The surface covered by this minibinder was a largely hydrophobic patch on a bacterial CBS domain-containing protein, formed by two helices, the adjoining loops and the N-terminus. None of the binders below was made or tested, so all structures and outcomes are computed predictions.

Target sequence: MKVQDVIETNACFLHEEDTILHASKFMKEERIRNLPVVDQNKKLVGLITLREIIETMFHNPDQILVRSAMLKQEQVVSVTQDIDLTQAIKIMMENKFGCLPVIDTKGILIGIISEANLLKVLQKYASLPLKS

Starting binder, 87 residues: MYTREEVLEKFKKVAEEFPDSEDYSLFEDEDSIILSIGGQSFKYFKDEEDGKEYFKVAFSPNEIFEFPADMPDLFEIGLQIFIRRAQ

Backbone model:
Amino acid sequence: MKVQDVIETNACFLHEEDTILHASKFMKEERIRNLPVVDQNKKLVGLITLREIIETMFHNPDQILVRSAMLKQEQVVSVTQDIDLTQAIKIMMENKFGCLPVIDTKGILIGIISEANLLKVLQKYASLPLKS
Amino acid sequence: MYTREEVLEKFKKVAEEFPDSEDYSLFEDEDSIILSIGGQSFKYFKDEEDGKEYFKVAFSPNEIFEFPADMPDLFEIGLQIFIRRAQ
């Protein structure tokens, strides 16, 4: 399998101009811990995690922008959709973040690989449940 | 497709990553290998009826998956989730 076979193209993301309060609410509502951050052209520019949210929640999170708290591009590992899924999983395991953004050759966000996405692959291709 | 010996090596390597966990066990017999960590289990076994090898992974009582051992992508997915939830 390749990454393109398993990613969801409707992945959640944030804009740089979103507030930390919005990001916190969005993470809670969607039950996710990591969100890619994009510019106005949907180019990946960062990643915000629950750690960054927690660190800013004591400092007027309705006034702090995602761009000010996010992990910047040099701290974020991403992949393209044409690599083998096992290679992407190895990169995820070496990366301490709970998701792996997927971009095209122009840096445009296509999707993410997360535990939720990987669990959906098991649900699709594995038997559920064989014995209860 | 991973061999039984390759599966055992991978499960042992995973268990070494949790040296402080008192909730782990690694069991093997002629027919199966079972890694258990933190209320999860990951089993490799040979089905007696069809003679083929399978994995069965239980992340919780309500999240149980079974798949053929000749699907290495599913094994790697199962293992990644298993490790992440044990941390």

At the start, the binder's second helix laid Glu76, Ile77, Gln80 and Ile81 across the target's helices, flanked by a hydrogen bond from Asp73 to the backbone of target Met1 and a salt bridge from Arg85 to target Glu115. Binder Leu74 and the strand residues Phe59, Phe65 and Phe67 gathered around target Leu122. Each trial mutated the best binder so far, which I'll call the working design.

Trial 1 was Phe59→His/Glu63→Asp/Ile83→Leu, and predicted affinity was severely compromised. Phe59 had rested on target Leu122, while Glu63 and Ile83 only grazed target Leu119 and Met93, respectively. The variant could not be placed reliably on the target. A polar histidine beside leucine was a plausible liability, but its effect could not be separated from the others.

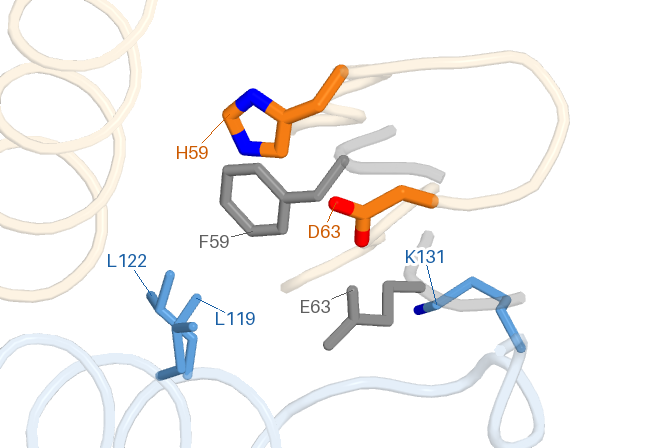
Phe59→His/Glu63→Asp near target Leu119 and Leu122, with old side chains gray, new ones orange and target residues blue. Throughout, dashed lines are the polar contacts of just the one model drawn; the discussion ignores those that don't recur across predictions.

In trial 2, Glu63→Asp/Leu74→Lys yielded a binder predicted to grip far less firmly than the working design. Leu74 had packed against target Leu122 and Tyr125, and no convincing complex remained. Burying a lysine's charge there would probably be costly, although Asp63, shared with trial 1, was also a suspect.

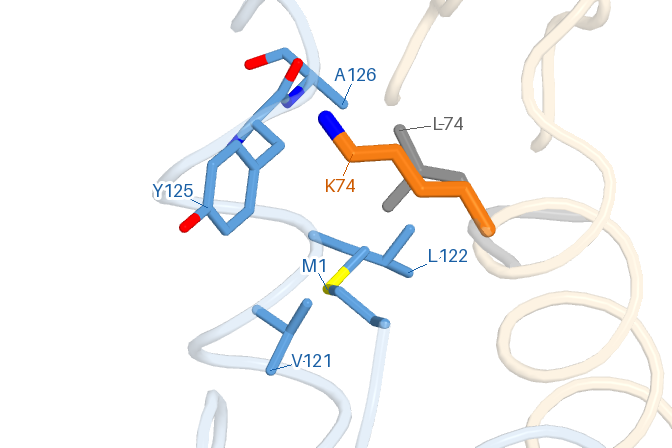
Leu74→Lys overlaid on the earlier design's pose, near target Val121, Leu122 and Tyr125.

Trial 3 set Phe65→Tyr/Glu66→Gln against the working design, and predicted binding was a tie. Tyr65 gained a hydrogen bond to target Gln123 but gave up packing on target Leu119 and Leu128. Gln66 kept the backbone hydrogen bond with target Ser127, which does not involve the side chain. Neither mutation was kept.

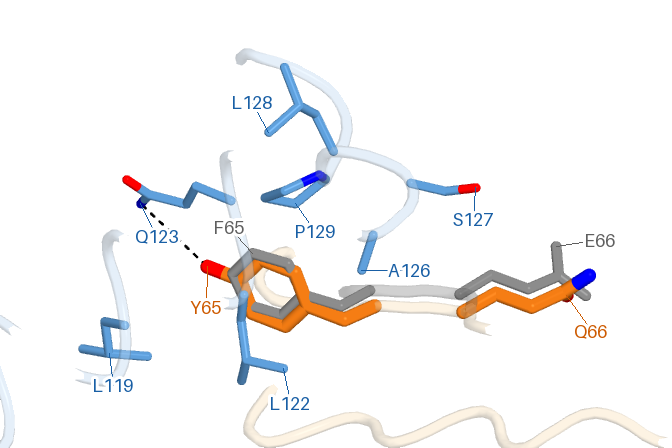
Phe65→Tyr/Glu66→Gln beside target Leu119, Gln123 and Ser127.

For trial 4, Glu76→Ile/Ile77→Tyr/Arg85→Leu, the prediction was a large loss of affinity. Glu76 had lain against target Thr86 and Ile89, and Ile77 among target Leu85, Leu118, Val121 and Leu122. No dependable binding mode emerged. Tyrosine may have overfilled that hollow, and leucine could not replace arginine's salt bridge to target Glu115.

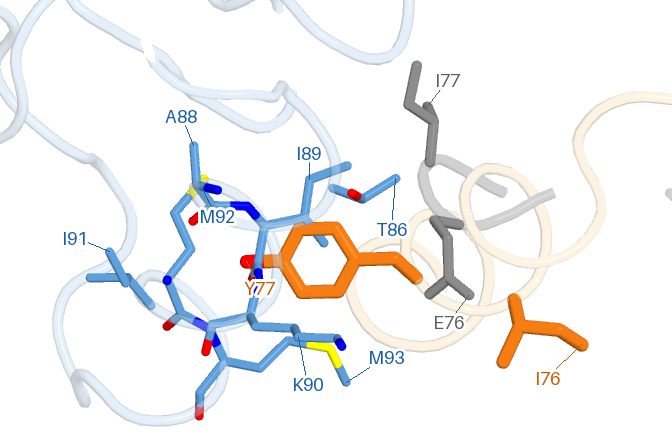
Glu76→Ile/Ile77→Tyr overlaid on the earlier design's pose, near target Thr86, Ile89 and Met92.

In trial 5, computed affinity after Glu66→Ser/Gly78→Met/Arg84→Gly stood far below that of the working design. Glu66 had bonded through its backbone, Gly78 had brushed target Leu122, and Arg84 had skimmed target Lys96, Gly98 and Glu115. The variant's placement was uncertain. Methionine may have lacked room, or the new glycine may have loosened the helix.

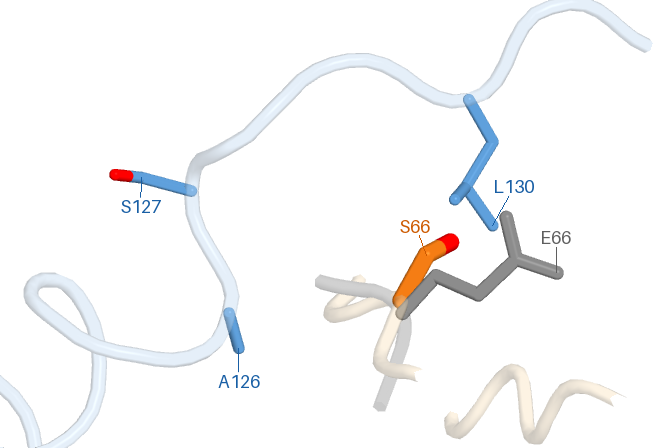
Glu66→Ser beside target Ala126, Ser127 and Leu130.

With Lys56→Phe/Phe65→Tyr, the binder in trial 6 was expected to track the working design closely. Position 56 had no lasting target contact with either side chain. Tyr65 again hydrogen-bonded to target Gln123, this time retaining target Leu119. Perhaps the bond only repaid the cost of taking the hydroxyl out of water.

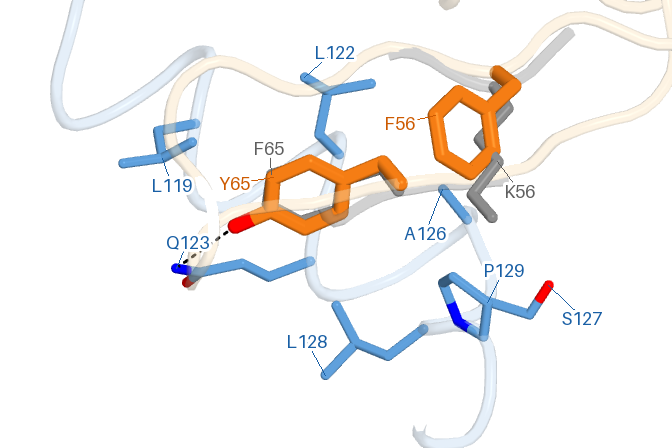
Lys56→Phe/Phe65→Tyr, shown with target Leu119, Leu122 and Gln123.

Trial 7 was Glu66→Gln/Asp73→Glu/Gln80→Tyr, and predicted affinity was greatly improved. Gln80 had touched only target Ile89 and Met93. Tyr80 also reached target Met92, Glu115 and Leu118, and hydrogen-bonded to the backbone of target Phe97. The longer Glu73 kept the bond to target Met1 and added packing on target Thr86, while Gln66 preserved its backbone bond.

A ring that filled hydrophobic space and found a partner for its polar tip seemed the likeliest explanation, though it was not tried alone. All three mutations entered the working design.

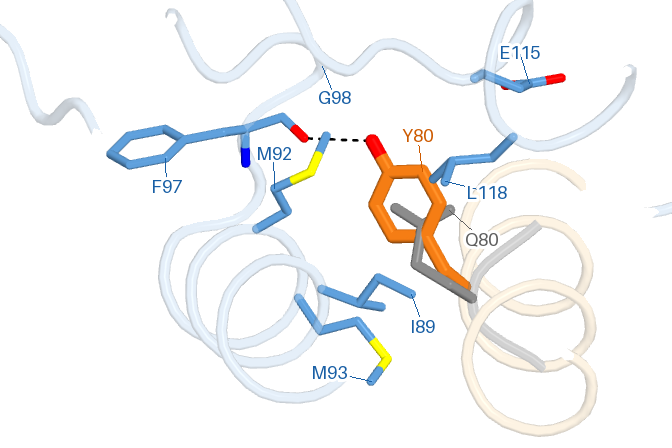
Gln80→Tyr among target Ile89, Met92, Met93, Phe97 and Leu118.

In trial 8, Phe65→Leu/Tyr80→Trp gave a binder modelled to hold on about as firmly as the new working design. Trp80 lost the bond to target Phe97 but spread onto target Gly98 and Ser114. Leu65 let go of target Leu119, binder Phe67 left target Ala126, and binder Ile83 picked up target Met93. Broader packing may have offset the losses, but neither mutation was adopted.

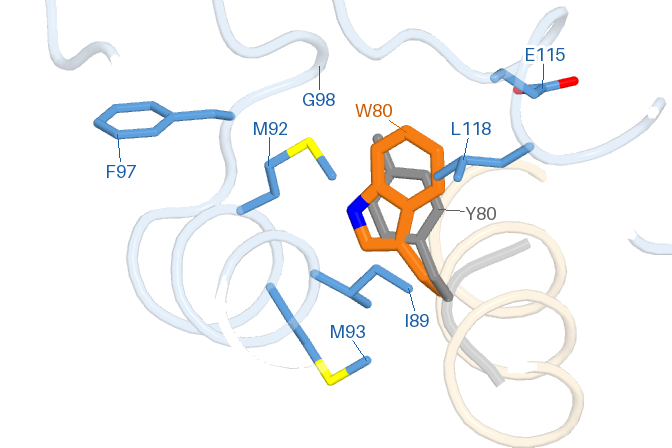
Tyr80→Trp among target Met92, Met93, Phe97 and Gly98.

Trial 9 compared Tyr24→Asn/Phe65→Tyr with the working design, and computed binding came out even. Position 24 made no stable contact before or after. Tyr65 retained phenylalanine's packing and added the hydrogen bond to target Gln123, again without an evident benefit.

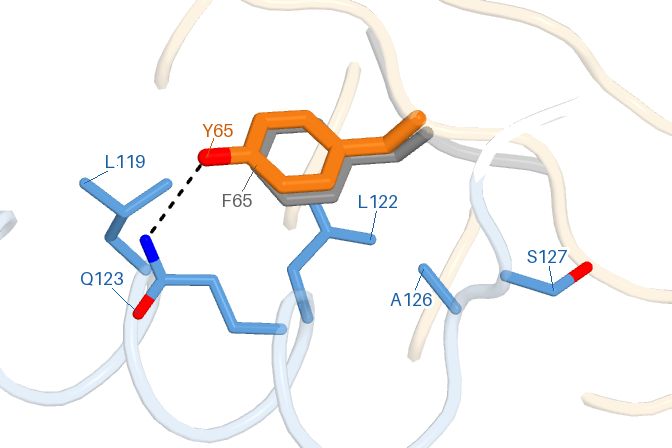
Phe65→Tyr against target Leu119, Leu122, Gln123 and Ala126.

Trial 10, Glu49→Tyr/Glu73→Tyr/Tyr80→Val, brought a large predicted drop in affinity. Loop position 49 stayed off the interface. Tyr73 still touched target Met1 but lost the hydrogen bond and the contact with target Thr86. Val80 reached only target Ile89 and Met93, as glutamine had. This suggested that the contacts gained in trial 7 mattered, although positions 73 and 80 had again changed together.

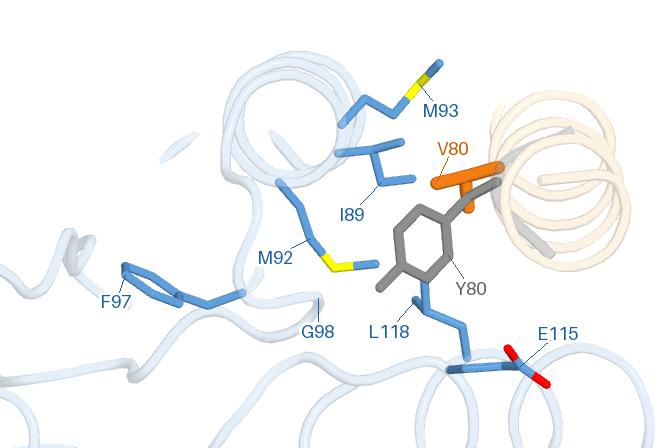
Tyr80→Val near target Ile89, Met92, Met93 and Phe97.

After Glu63→Leu/Ile77→Phe/Arg84→Val in trial 11, modelled affinity fell far below the working design's. Glu63 and Arg84 had been marginal contacts, whereas Ile77 had nestled among target Ile89, Leu118, Val121 and Leu122. As in trial 4, a variant with an aromatic ring at 77 had no credible docked arrangement. Crowding was a reasonable guess, though valine is also a poor helix former.

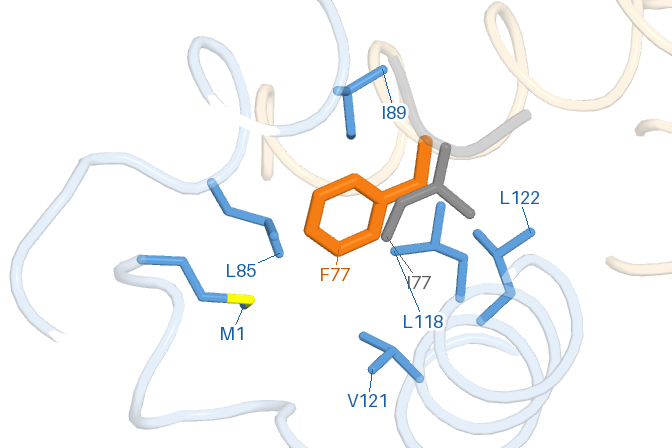
Ile77→Phe among target Ile89, Leu118, Val121 and Leu122.

Carrying Phe65→Gln/Phe67→Ser/Glu76→Phe, the binder in trial 12 was predicted to underperform the working design badly. Both original rings had covered target Leu122 and Ala126, and Glu76 had touched target Ile89. The new contacts could not be assigned with confidence. Two polar replacements probably stripped the strand of its hydrophobic face, with Phe76's contribution unknown.

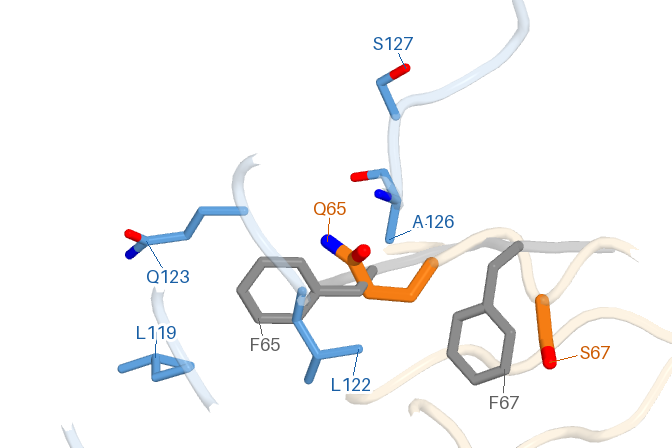
Phe65→Gln/Phe67→Ser overlaid on the earlier design's pose, beside target Leu122, Gln123 and Ala126.

Trial 13 was Lys56→Arg/Asp70→Glu, and predicted affinity was essentially unaltered. Arg56 just reached target Pro129, where lysine had made no regular contact, and loop position 70 remained uninvolved. Both swaps preserved charge away from the main patch, which fitted the result.

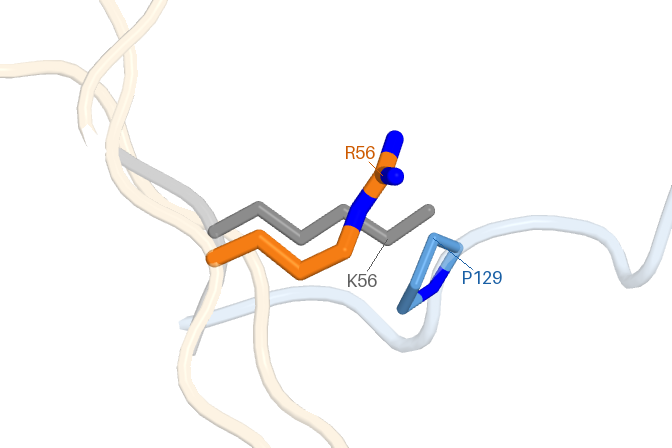
Lys56→Arg near target Pro129.

In trial 14, Met71→Ile/Ile77→Val produced a binder expected to grip about as tightly as the working design. Position 71 lost a glancing contact with target Tyr125. Val77 held target Ile89, Leu118 and Leu122 but not Val121, and binder Leu74 slipped off target Leu122. The hollow apparently tolerated a smaller side chain with isoleucine's β-branching.

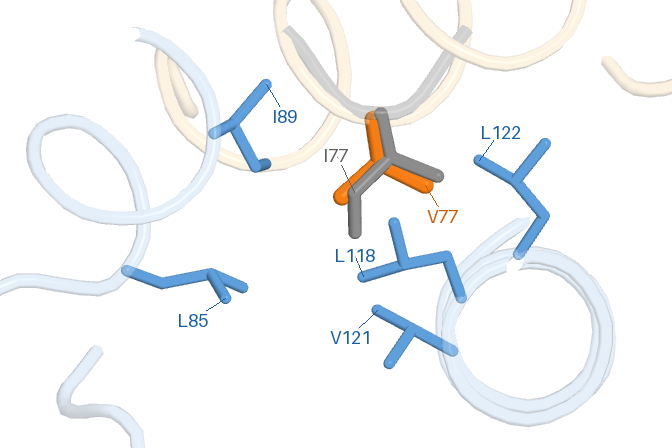
Ile77→Val among target Ile89, Leu118, Val121 and Leu122.

Trial 15 put Glu73→Thr/Glu76→Ser/Arg85→Pro against the working design, and the predicted advantage went to the working design. Thr73 traded the hydrogen bond with target Met1 for one with target Thr86, Ser76 still touched target Ile89, and binder Ile83 gained target Met93. Pro85 lost the salt bridge to target Glu115. That loss, or proline's strain on the helix, could have outweighed the new contacts.

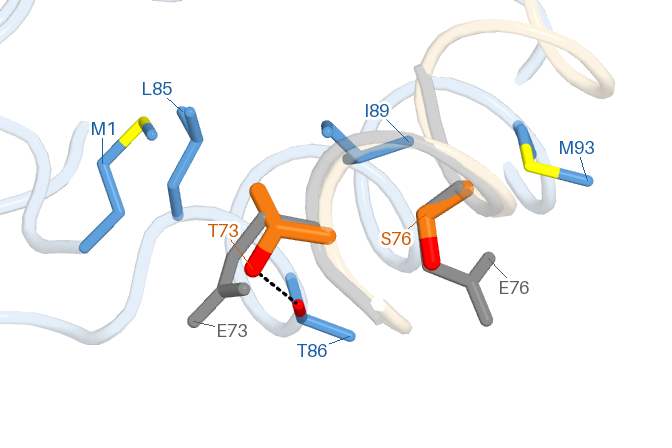
Glu73→Thr/Glu76→Ser near target Met1, Thr86 and Ile89.

For trial 16, Asp47→Glu/Ile77→Leu, the computed outcome was a loss of affinity. Glu47 gained only a faint contact with target Lys131. Leu77 kept target Leu118, Val121 and Leu122 but lost Ile89, which valine had retained. Since leucine and isoleucine are the same size, branching may have mattered more than volume, provided Glu47 was harmless.

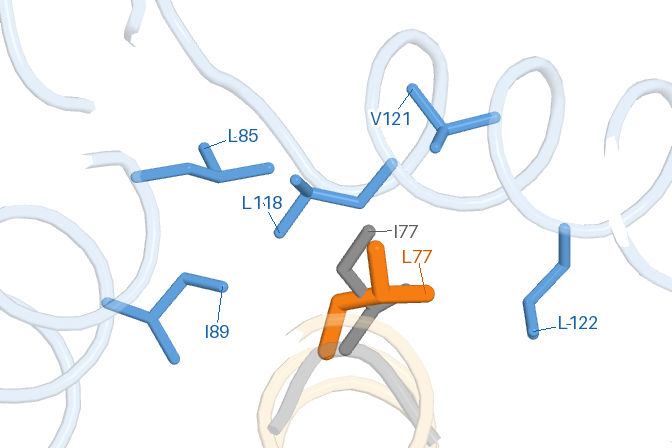
Ile77→Leu among target Leu85, Ile89, Leu118 and Val121.

In trial 17, predicted affinity after Glu28→Val/Met71→Asn/Glu76→Met stood level with that of the working design. Neither Val28 nor Asn71 engaged the target. Met76 extended glutamate's contact with target Ile89 to target Thr86 and Lys90, and the contacts did not explain why this wider coverage brought no gain.

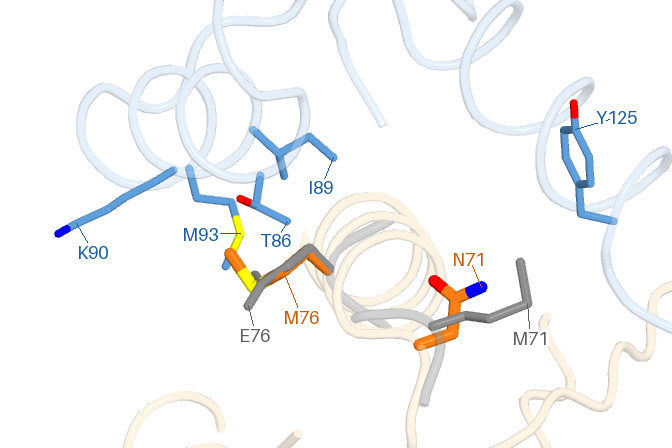
Met71→Asn/Glu76→Met with target Thr86, Ile89, Lys90 and Tyr125.

With Phe65→Tyr/Glu76→Leu included, the binder in trial 18 was predicted to outbind the working design. Tyr65 added its usual bond to target Gln123, and Leu76 covered target Thr86, Ile89 and Lys90. Some packing lapsed elsewhere: Ile77 with target Leu122, Tyr80 with target Ile89, and Ile81 with target Leu118.

Tyr65 had previously appeared only in ties, so Leu76 or the pairing was the likelier cause. Methionine had reached the same residues, but the less flexible leucine may have settled there at lower cost. Both mutations were carried forward.

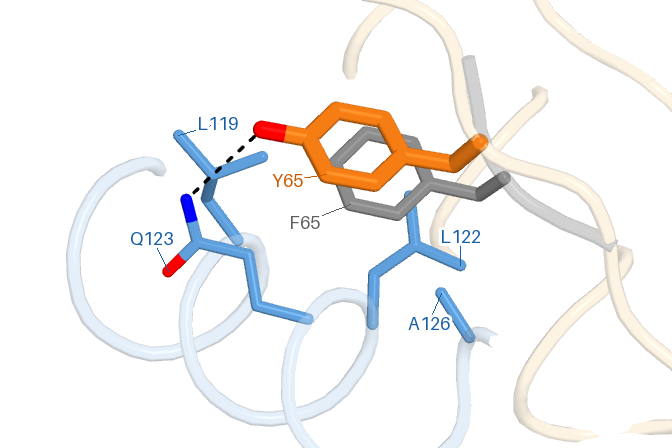
Phe65→Tyr beside target Leu119, Leu122, Gln123 and Ala126.

Trial 19 was Asp47→Gln/Gln66→Arg/Leu74→Met, and modelled affinity was about unchanged from the updated working design. Position 47 stayed out of contact. Arg66 lost the backbone bond with target Ser127 and merely brushed target Ala126. Met74 kept target Leu122 and Tyr125 while adding target Met1 and Val121. The effects may have cancelled, and none of the mutations was kept.

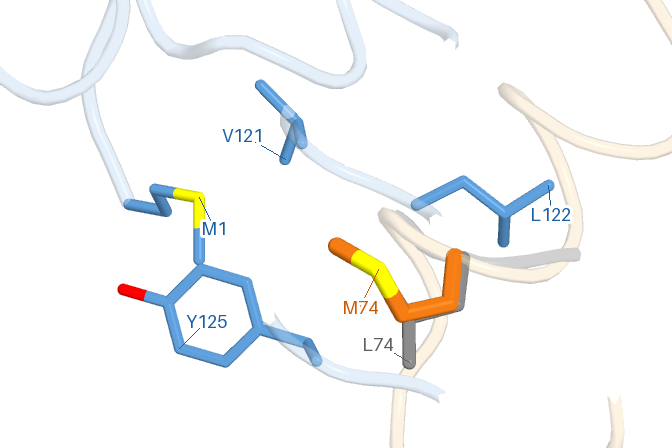
Leu74→Met among target Met1, Val121, Leu122 and Tyr125.

The best design overall came from trial 18. It carried Phe65→Tyr/Glu66→Gln/Asp73→Glu/Glu76→Leu/Gln80→Tyr, had a confidently modelled interface, and was predicted to bind far better than the start.

Final sequence: MYTREEVLEKFKKVAEEFPDSEDYSLFEDEDSIILSIGGQSFKYFKDEEDGKEYFKVAFSPNEIYQFPADMPELFLIGLYIFIRRAQ

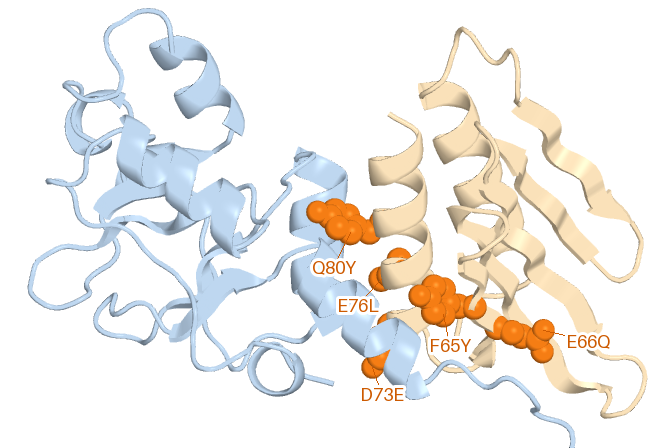
The whole final complex, with the target pale blue, the binder pale orange and side chains that differ from the start as orange spheres.

For this target, the predictions favored a closely fitted hydrophobic face with polar anchors at its edges. On the binder's helix, that meant a large aromatic at 80, tyrosine or tryptophan, against target Met92, Met93 and Leu118. It also meant a β-branched isoleucine or valine at 77, leucine at 76 over target Thr86, Ile89 and Lys90, and leucine or methionine at 74. Ile81, never varied, completed that face. On the strands, the favored designs kept Phe59 and Phe67 around target Leu122, with tyrosine, phenylalanine or leucine at 65. The best design's polar anchors included Glu73 to target Met1, Arg85 to target Glu115, and the backbone of position 66 to target Ser127.

The predictions disfavored variants with aromatics or leucine at 77, a small residue at 80, strongly polar or charged replacements around target Leu122, bulk at Gly78, glycine or proline late in the helix, or no Arg85 salt bridge. Every variant that changed Glu63 also fared poorly. Each of these changes came with other mutations, so the individual warnings remain inferences.